The starting design was an 85-residue helical minibinder against a DUF3247 domain-containing protein from Xanthomonadaceae. All structures and binding effects described here were computed, not measured.

Target sequence: MSRNADHVYSAPADIARLEARIASLRDDARVELSLHDGRVLRGVVAALPSLQSFYGPGDVEGLNGVLRLEEPLGGDASRVHDLWLDEIDAIRPLTALELQRPA

Starting binder: MSERLRENVERAARFVAKLEEFFEEMARNPGDYERLDRRYRELLEEFRELGRDIEDDDLSYRLIEVWLAYADLYAAWLEAWERLQ

The binder laid its second and third helices against the target helix spanning P12 to S24. Binder L44, F47 and R48 gathered around target A23, W67 and L68 covered A20, and Y74, A75 and L78 sat near the helix's start. Binder Y61 and I64 reached P93 on a neighboring target strand. Binder R41, D57 and E79 formed salt bridges with target E19, R30 and R17, respectively.

## Trial 1: F47Y and A71L

For the F47Y/A71L variant, predicted affinity declined sharply. Binder F47 had rested on target A23 and S24, while A71 only grazed A20. The variant had no reliable placement, so its new contacts were unknown. The added hydroxyl may have lacked a partner, or leucine may have crowded the target helix.

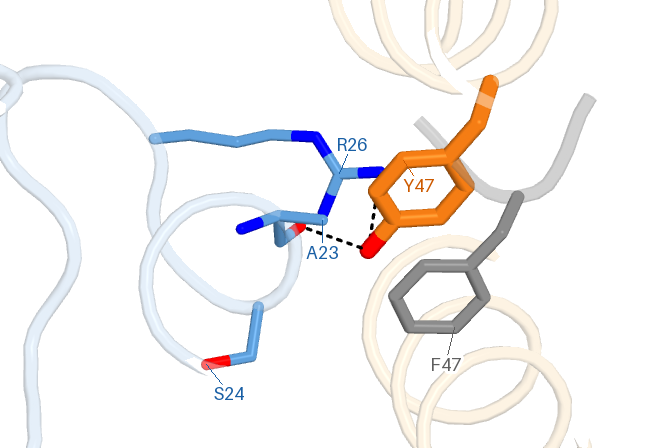
Binder F47Y near target A23, S24 and R26, with the old side chain gray, the new one orange and target residues blue. In every panel, a dashed line is a polar contact in that particular model; a bond that most other predictions lack is treated as absent in the text.

## Trial 2: L44F and L68F

Engineered into the starting design, L44F and L68F were predicted to loosen binding greatly. The binder's leucines had lain against target A23 and A20, and no convincing complex formed with the replacements. Alanines make a low surface that allows close approach, so rigid rings may have held the helices apart.

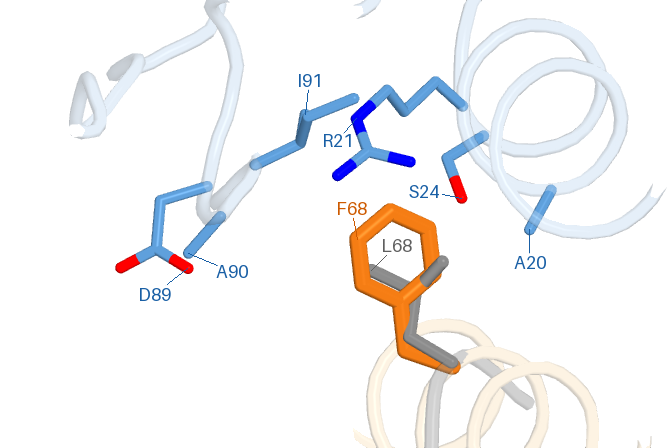
Binder L68F near target A20, R21, S24 and I91.

## Trial 3: I64V and L78M

Modelled engagement of the target by the I64V/L78M variant waned. Binder I64 had spanned target S24 and P93, whereas the shorter valine reached only P93. M78 kept leucine's contacts with target P12 and A13. Binder L68 and D72 both gained contact with target R21, apparently too little to offset the shorter reach at 64 or the more flexible chain at 78.

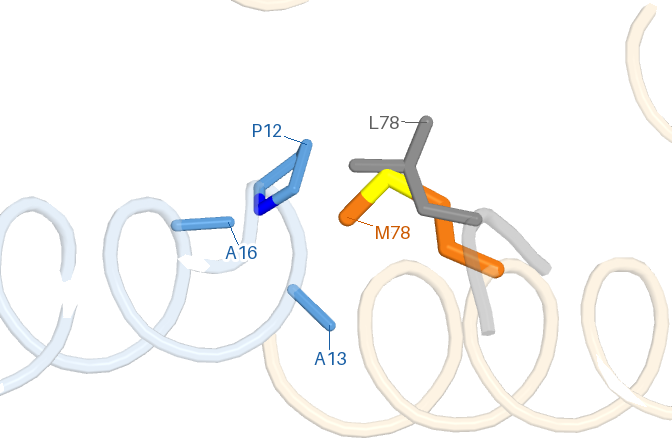
Binder L78M beside target P12, A13 and A16.

## Trial 4: R48N and A75R

The computed effect of R48N with A75R on binding was strongly unfavorable. Binder R48 had leaned on target A23, and A75 had fitted against A13 and R17. The variant could not be placed with confidence. An arginine at 75 would bring bulk and positive charge up to target R17, a plausible cause, although asparagine's shorter reach could also have mattered.

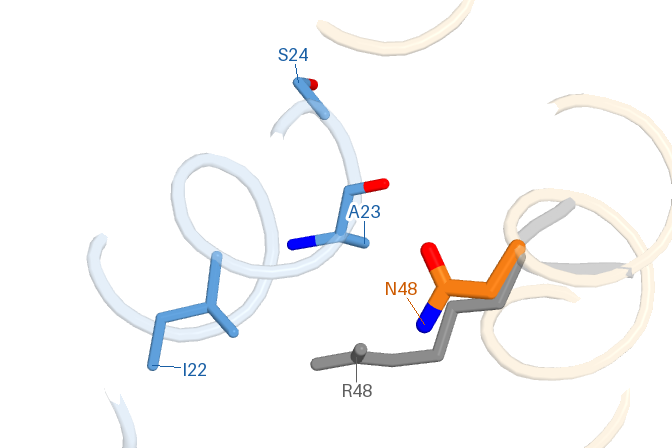
Binder R48N near target I22, A23 and S24, with the variant overlaid on the earlier design's pose.

## Trial 5: I64Y and A75R

For the I64Y/A75R variant, predicted affinity fell steeply. Again the position of the binder was uncertain. A75R recurred, but tyrosine was also suspect, since its long ring might not fit where binder I64 had nestled between target S24 and P93.

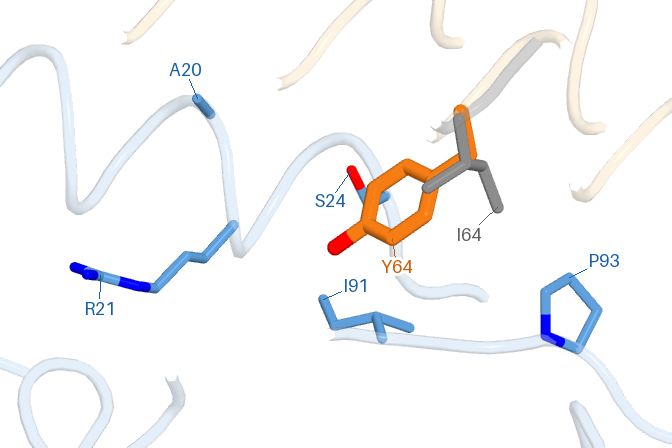
Binder I64Y near target S24, I91 and P93, with the variant superimposed on the earlier pose.

## Trial 6: R41K and F47Y

Introduced together, R41K and F47Y were predicted to weaken binding severely. No dependable pose emerged. Lysine retained the charge that binder R41 had used to pair with target E19, so suspicion fell more on the hydroxyl added near target A23 and S24.

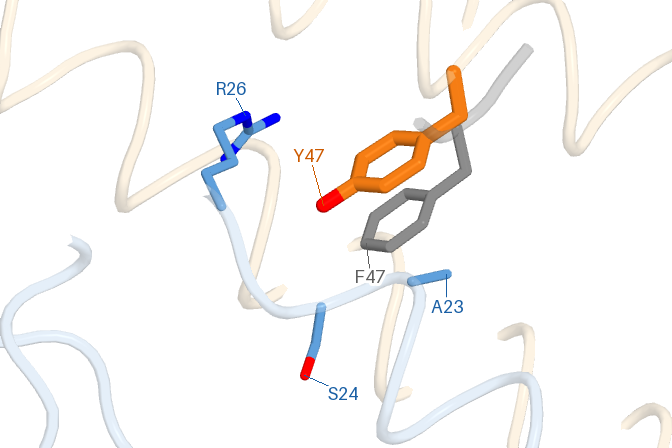
Binder F47Y alongside target A23, S24 and R26.

## Trial 7: Y74F and L78H

Modelled engagement by the Y74F/L78H variant weakened. Binder Y74 had contacted target A16, but F74 made no consistent contact. Where L78 had covered target P12 and A13, the more polar histidine only brushed A13. Binder Y40 gained packing and a hydrogen bond to the backbone at target A16, and L68 reached R21, but these seemingly did not replace the lost cover.

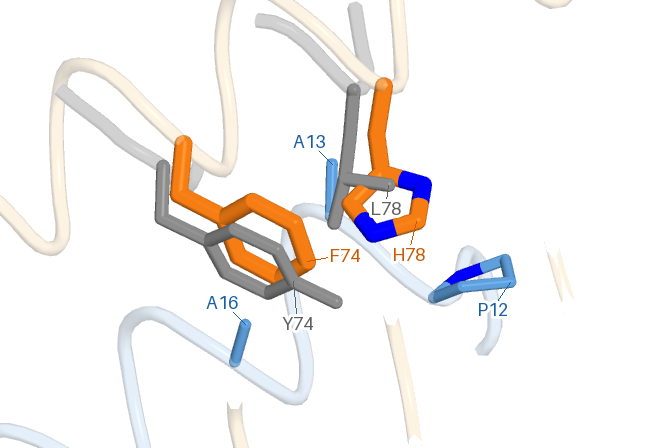
Binder L78H and Y74F near target P12, A13 and A16.

## Trial 8: F47Y and Y70V

The predicted effect of F47Y with Y70V was heavily unfavorable. This complex was also too uncertain to read. Binder Y70 had made no lasting contact with the target. F47Y had now fared badly with three different partners, suggesting that target A23 and S24 suited a plain nonpolar ring, though the swap was never tested alone.

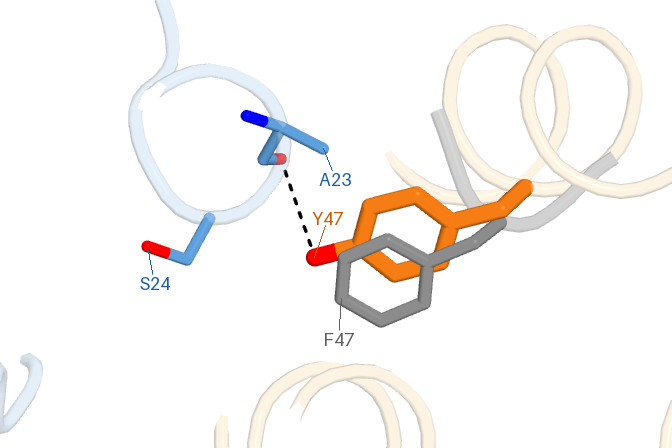
Binder F47Y next to target A23 and S24.

## Trial 9: W67Q and A71M

For the W67Q/A71M variant, computed affinity dropped markedly. Binder W67 had both covered target A20 and hydrogen-bonded to its backbone, with the small A71 close by. With no trustworthy pose, either the loss of the broad ring or crowding by methionine could have been responsible.

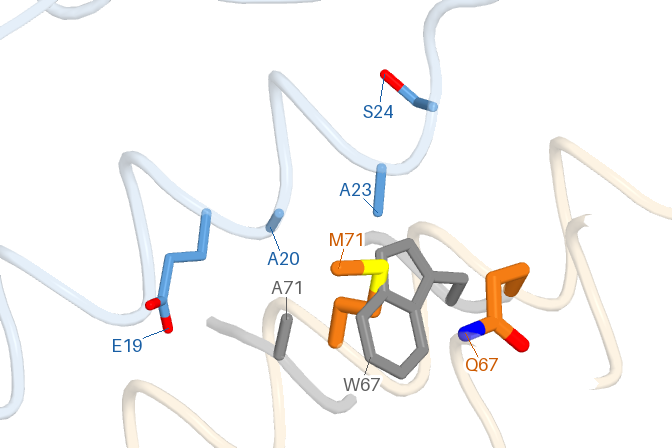
Binder A71M and W67Q near target E19, A20, A23 and S24.

## Trial 10: W67R and L78R

Built into the starting design, W67R and L78R were predicted to loosen binding drastically. The variant found no convincing position. Both swaps put positive charge where hydrophobic binder residues had covered target A20, P12 and A13, none of which could offer a countercharge.

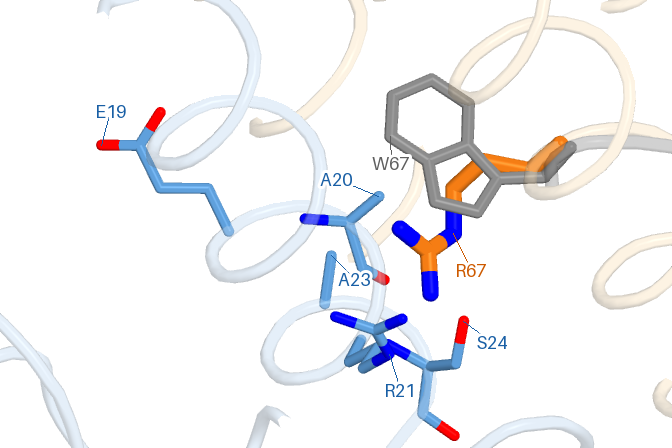
Binder W67R near target E19, A20 and R21, with the variant laid over the earlier design's pose.

## Trial 11: Y40H and A75E

Modelled engagement by the Y40H/A75E variant waned substantially. Binder H40 lost tyrosine's light touch on target A16 and A20. E75 kept alanine's contacts and added a salt bridge to target R17, but also approached the like-charged D14. The binder shifted, and its R48, Y61 and L68 lost their packing on target A23, R92 and A20, respectively. Position 75 may have been too tight for a long side chain of either charge.

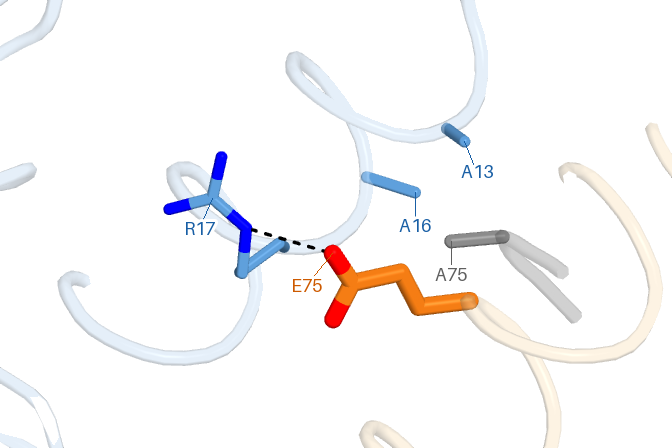
Binder A75E beside target A13, A16 and R17.

## Trial 12: R48A and W67Q

The computed effect of R48A with W67Q was unfavorable. Binder A48 scarcely reached target A23, which arginine had packed against. Q67 preserved tryptophan's packing and backbone hydrogen bond at target A20 and added a hydrogen bond to S24. That extra bond apparently could not make up for the surface lost with two large side chains. Because W67Q still allowed a pose here, A71M looked the likelier source of disruption in trial 9.

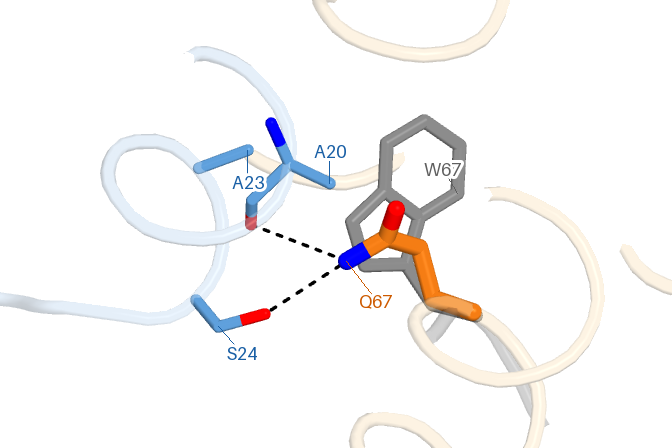
Binder W67Q near target A20, A23 and S24.

## Trial 13: N8S and G51M

For the N8S/G51M variant, predicted affinity improved. Binder position 8 stayed off the interface. G51 had only skimmed target R26, while methionine made light contact with A23 and S24 as well. It may have filled an empty edge and steadied the binder's second helix, since glycine is a poor helix former. Both swaps were carried forward in what became the best design so far.

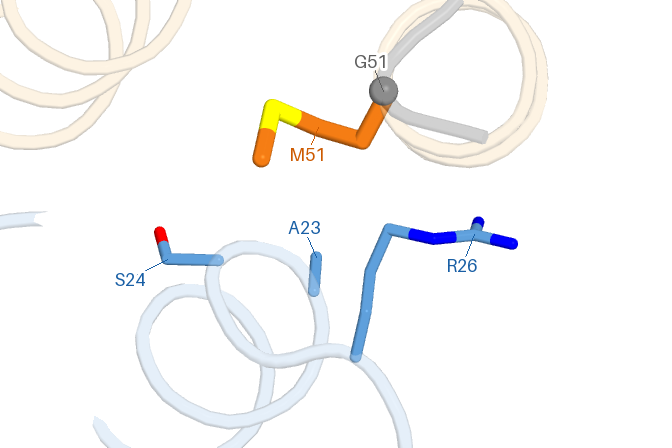
Binder G51M near target A23, S24 and R26.

## Trial 14: S60L and A76D

Engineered into the best design so far, S60L and A76D were predicted to tighten binding. Binder S60 and A76 had hardly touched the target. Now L60 packed against the nonpolar ring of target P93, and D76 formed a salt bridge with R17. Binder M51 also settled onto target S24 and R26, although R48 lost its packing on A23. Either swap could have supplied the gain, and both were kept.

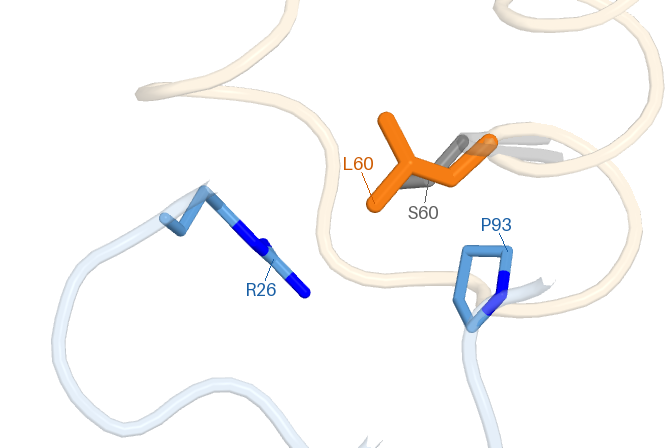
Binder S60L near target R26 and P93.

## Trial 15: R41T and A75S

Modelled engagement by the R41T/A75S variant persisted essentially unchanged. Binder T41 gave up the salt bridge to target E19, suggesting that it contributed little. S75 stayed against target R17 but lost alanine's packing on A13, and its small size probably made it tolerable. Neither swap was kept.

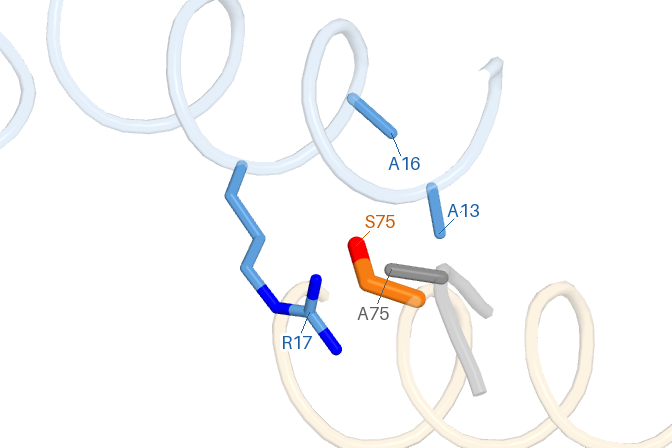
Binder A75S beside target A13, A16 and R17.

## Trial 16: I64F and A71I

The predicted effect of I64F with A71I was strongly unfavorable. No credible pose remained to compare with binder I64 on target S24 and P93, or A71 near A20. Both positions had been enlarged in earlier variants with similar results, pointing to limited room at one or both.

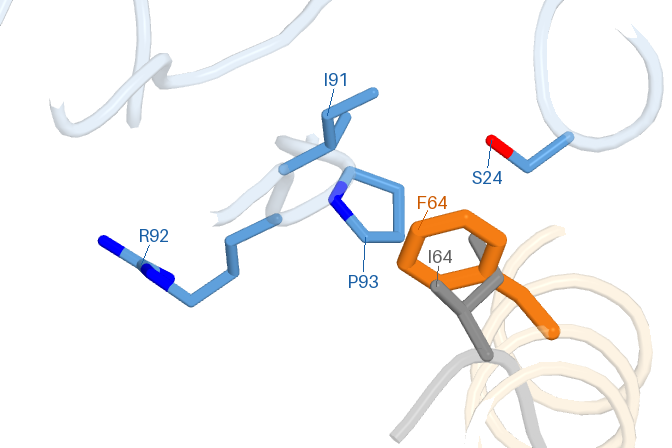
Binder I64F near target S24, I91, R92 and P93.

## Trial 17: D57S and Y70V

For the D57S/Y70V variant, predicted affinity rose. Binder S57 gave up aspartate's salt bridge with target R30 and only brushed P93, L94 and T95. Position 70 remained away from the target. These contacts did not explain the gain. Both swaps were carried forward, and the tolerance of Y70V here further implicated F47Y in trial 8.

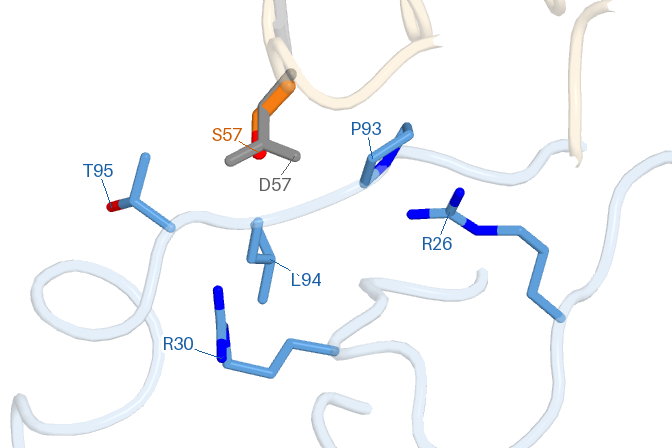
Binder D57S near target R30, P93, L94 and T95.

## Trial 18: S8D and D32E

Added to the best design so far, S8D and D32E were predicted to leave binding about the same. Neither binder position held a contact with the target before or after, which fitted the result. These swaps were not retained.

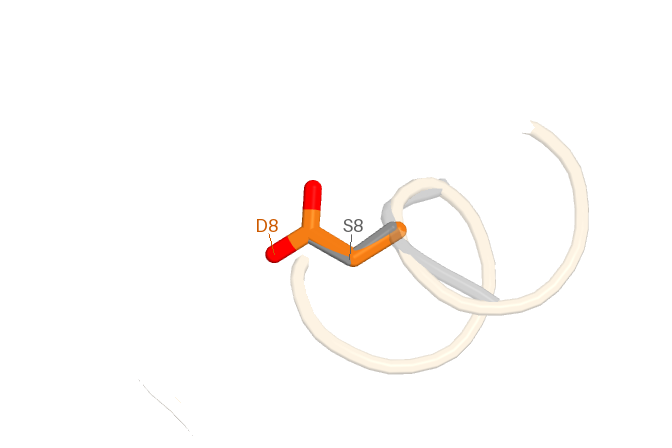
Binder S8D, with no target residue close enough to be drawn.

## The final design and what the target wants

The best design overall came from trial 17 and carried N8S, G51M, D57S, S60L, Y70V and A76D. It had a confidently modelled interface and was predicted to bind far better than the start.

Final binder: MSERLRESVERAARFVAKLEEFFEEMARNPGDYERLDRRYRELLEEFRELMRDIEDSDLLYRLIEVWLAVADLYADWLEAWERLQ

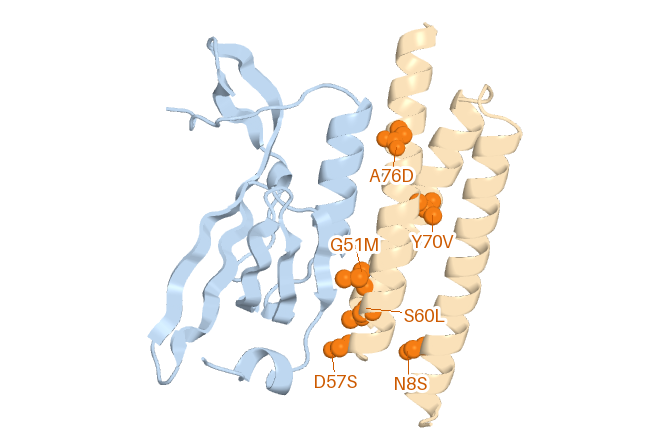
The final complex, with the target pale blue, the binder pale orange and side chains that differ from the start as orange spheres.

The predictions favored keeping the close fit over the target's alanine-rich helix: binder F47 on A23 and S24, I64 between S24 and P93, W67 and L68 on A20, and L78 on P12 and A13. Binder positions 71 and 75 appeared to need small side chains, with alanine at both and serine tolerated at 75.

Around that core, they favored more nonpolar cover, with binder M51 on target S24 and R26, and L60 joining Y61 on P93. The backbones of binder M51 and I54 also hydrogen-bonded to R26 in the final model. Acidic side chains suited the arginines on the target helix, with binder D76 and E79 pairing with R17, and D72 with R21. The salt bridges to target E19 and R30 seemed dispensable.

Since every swap was tested with a partner, individual effects remained inferences. Still, the predictions argued against tyrosine at binder position 47, aromatic rings at 64 or 68, bulk at 71 or 75, and arginine or glutamine at 67 and polar or charged replacements at 78.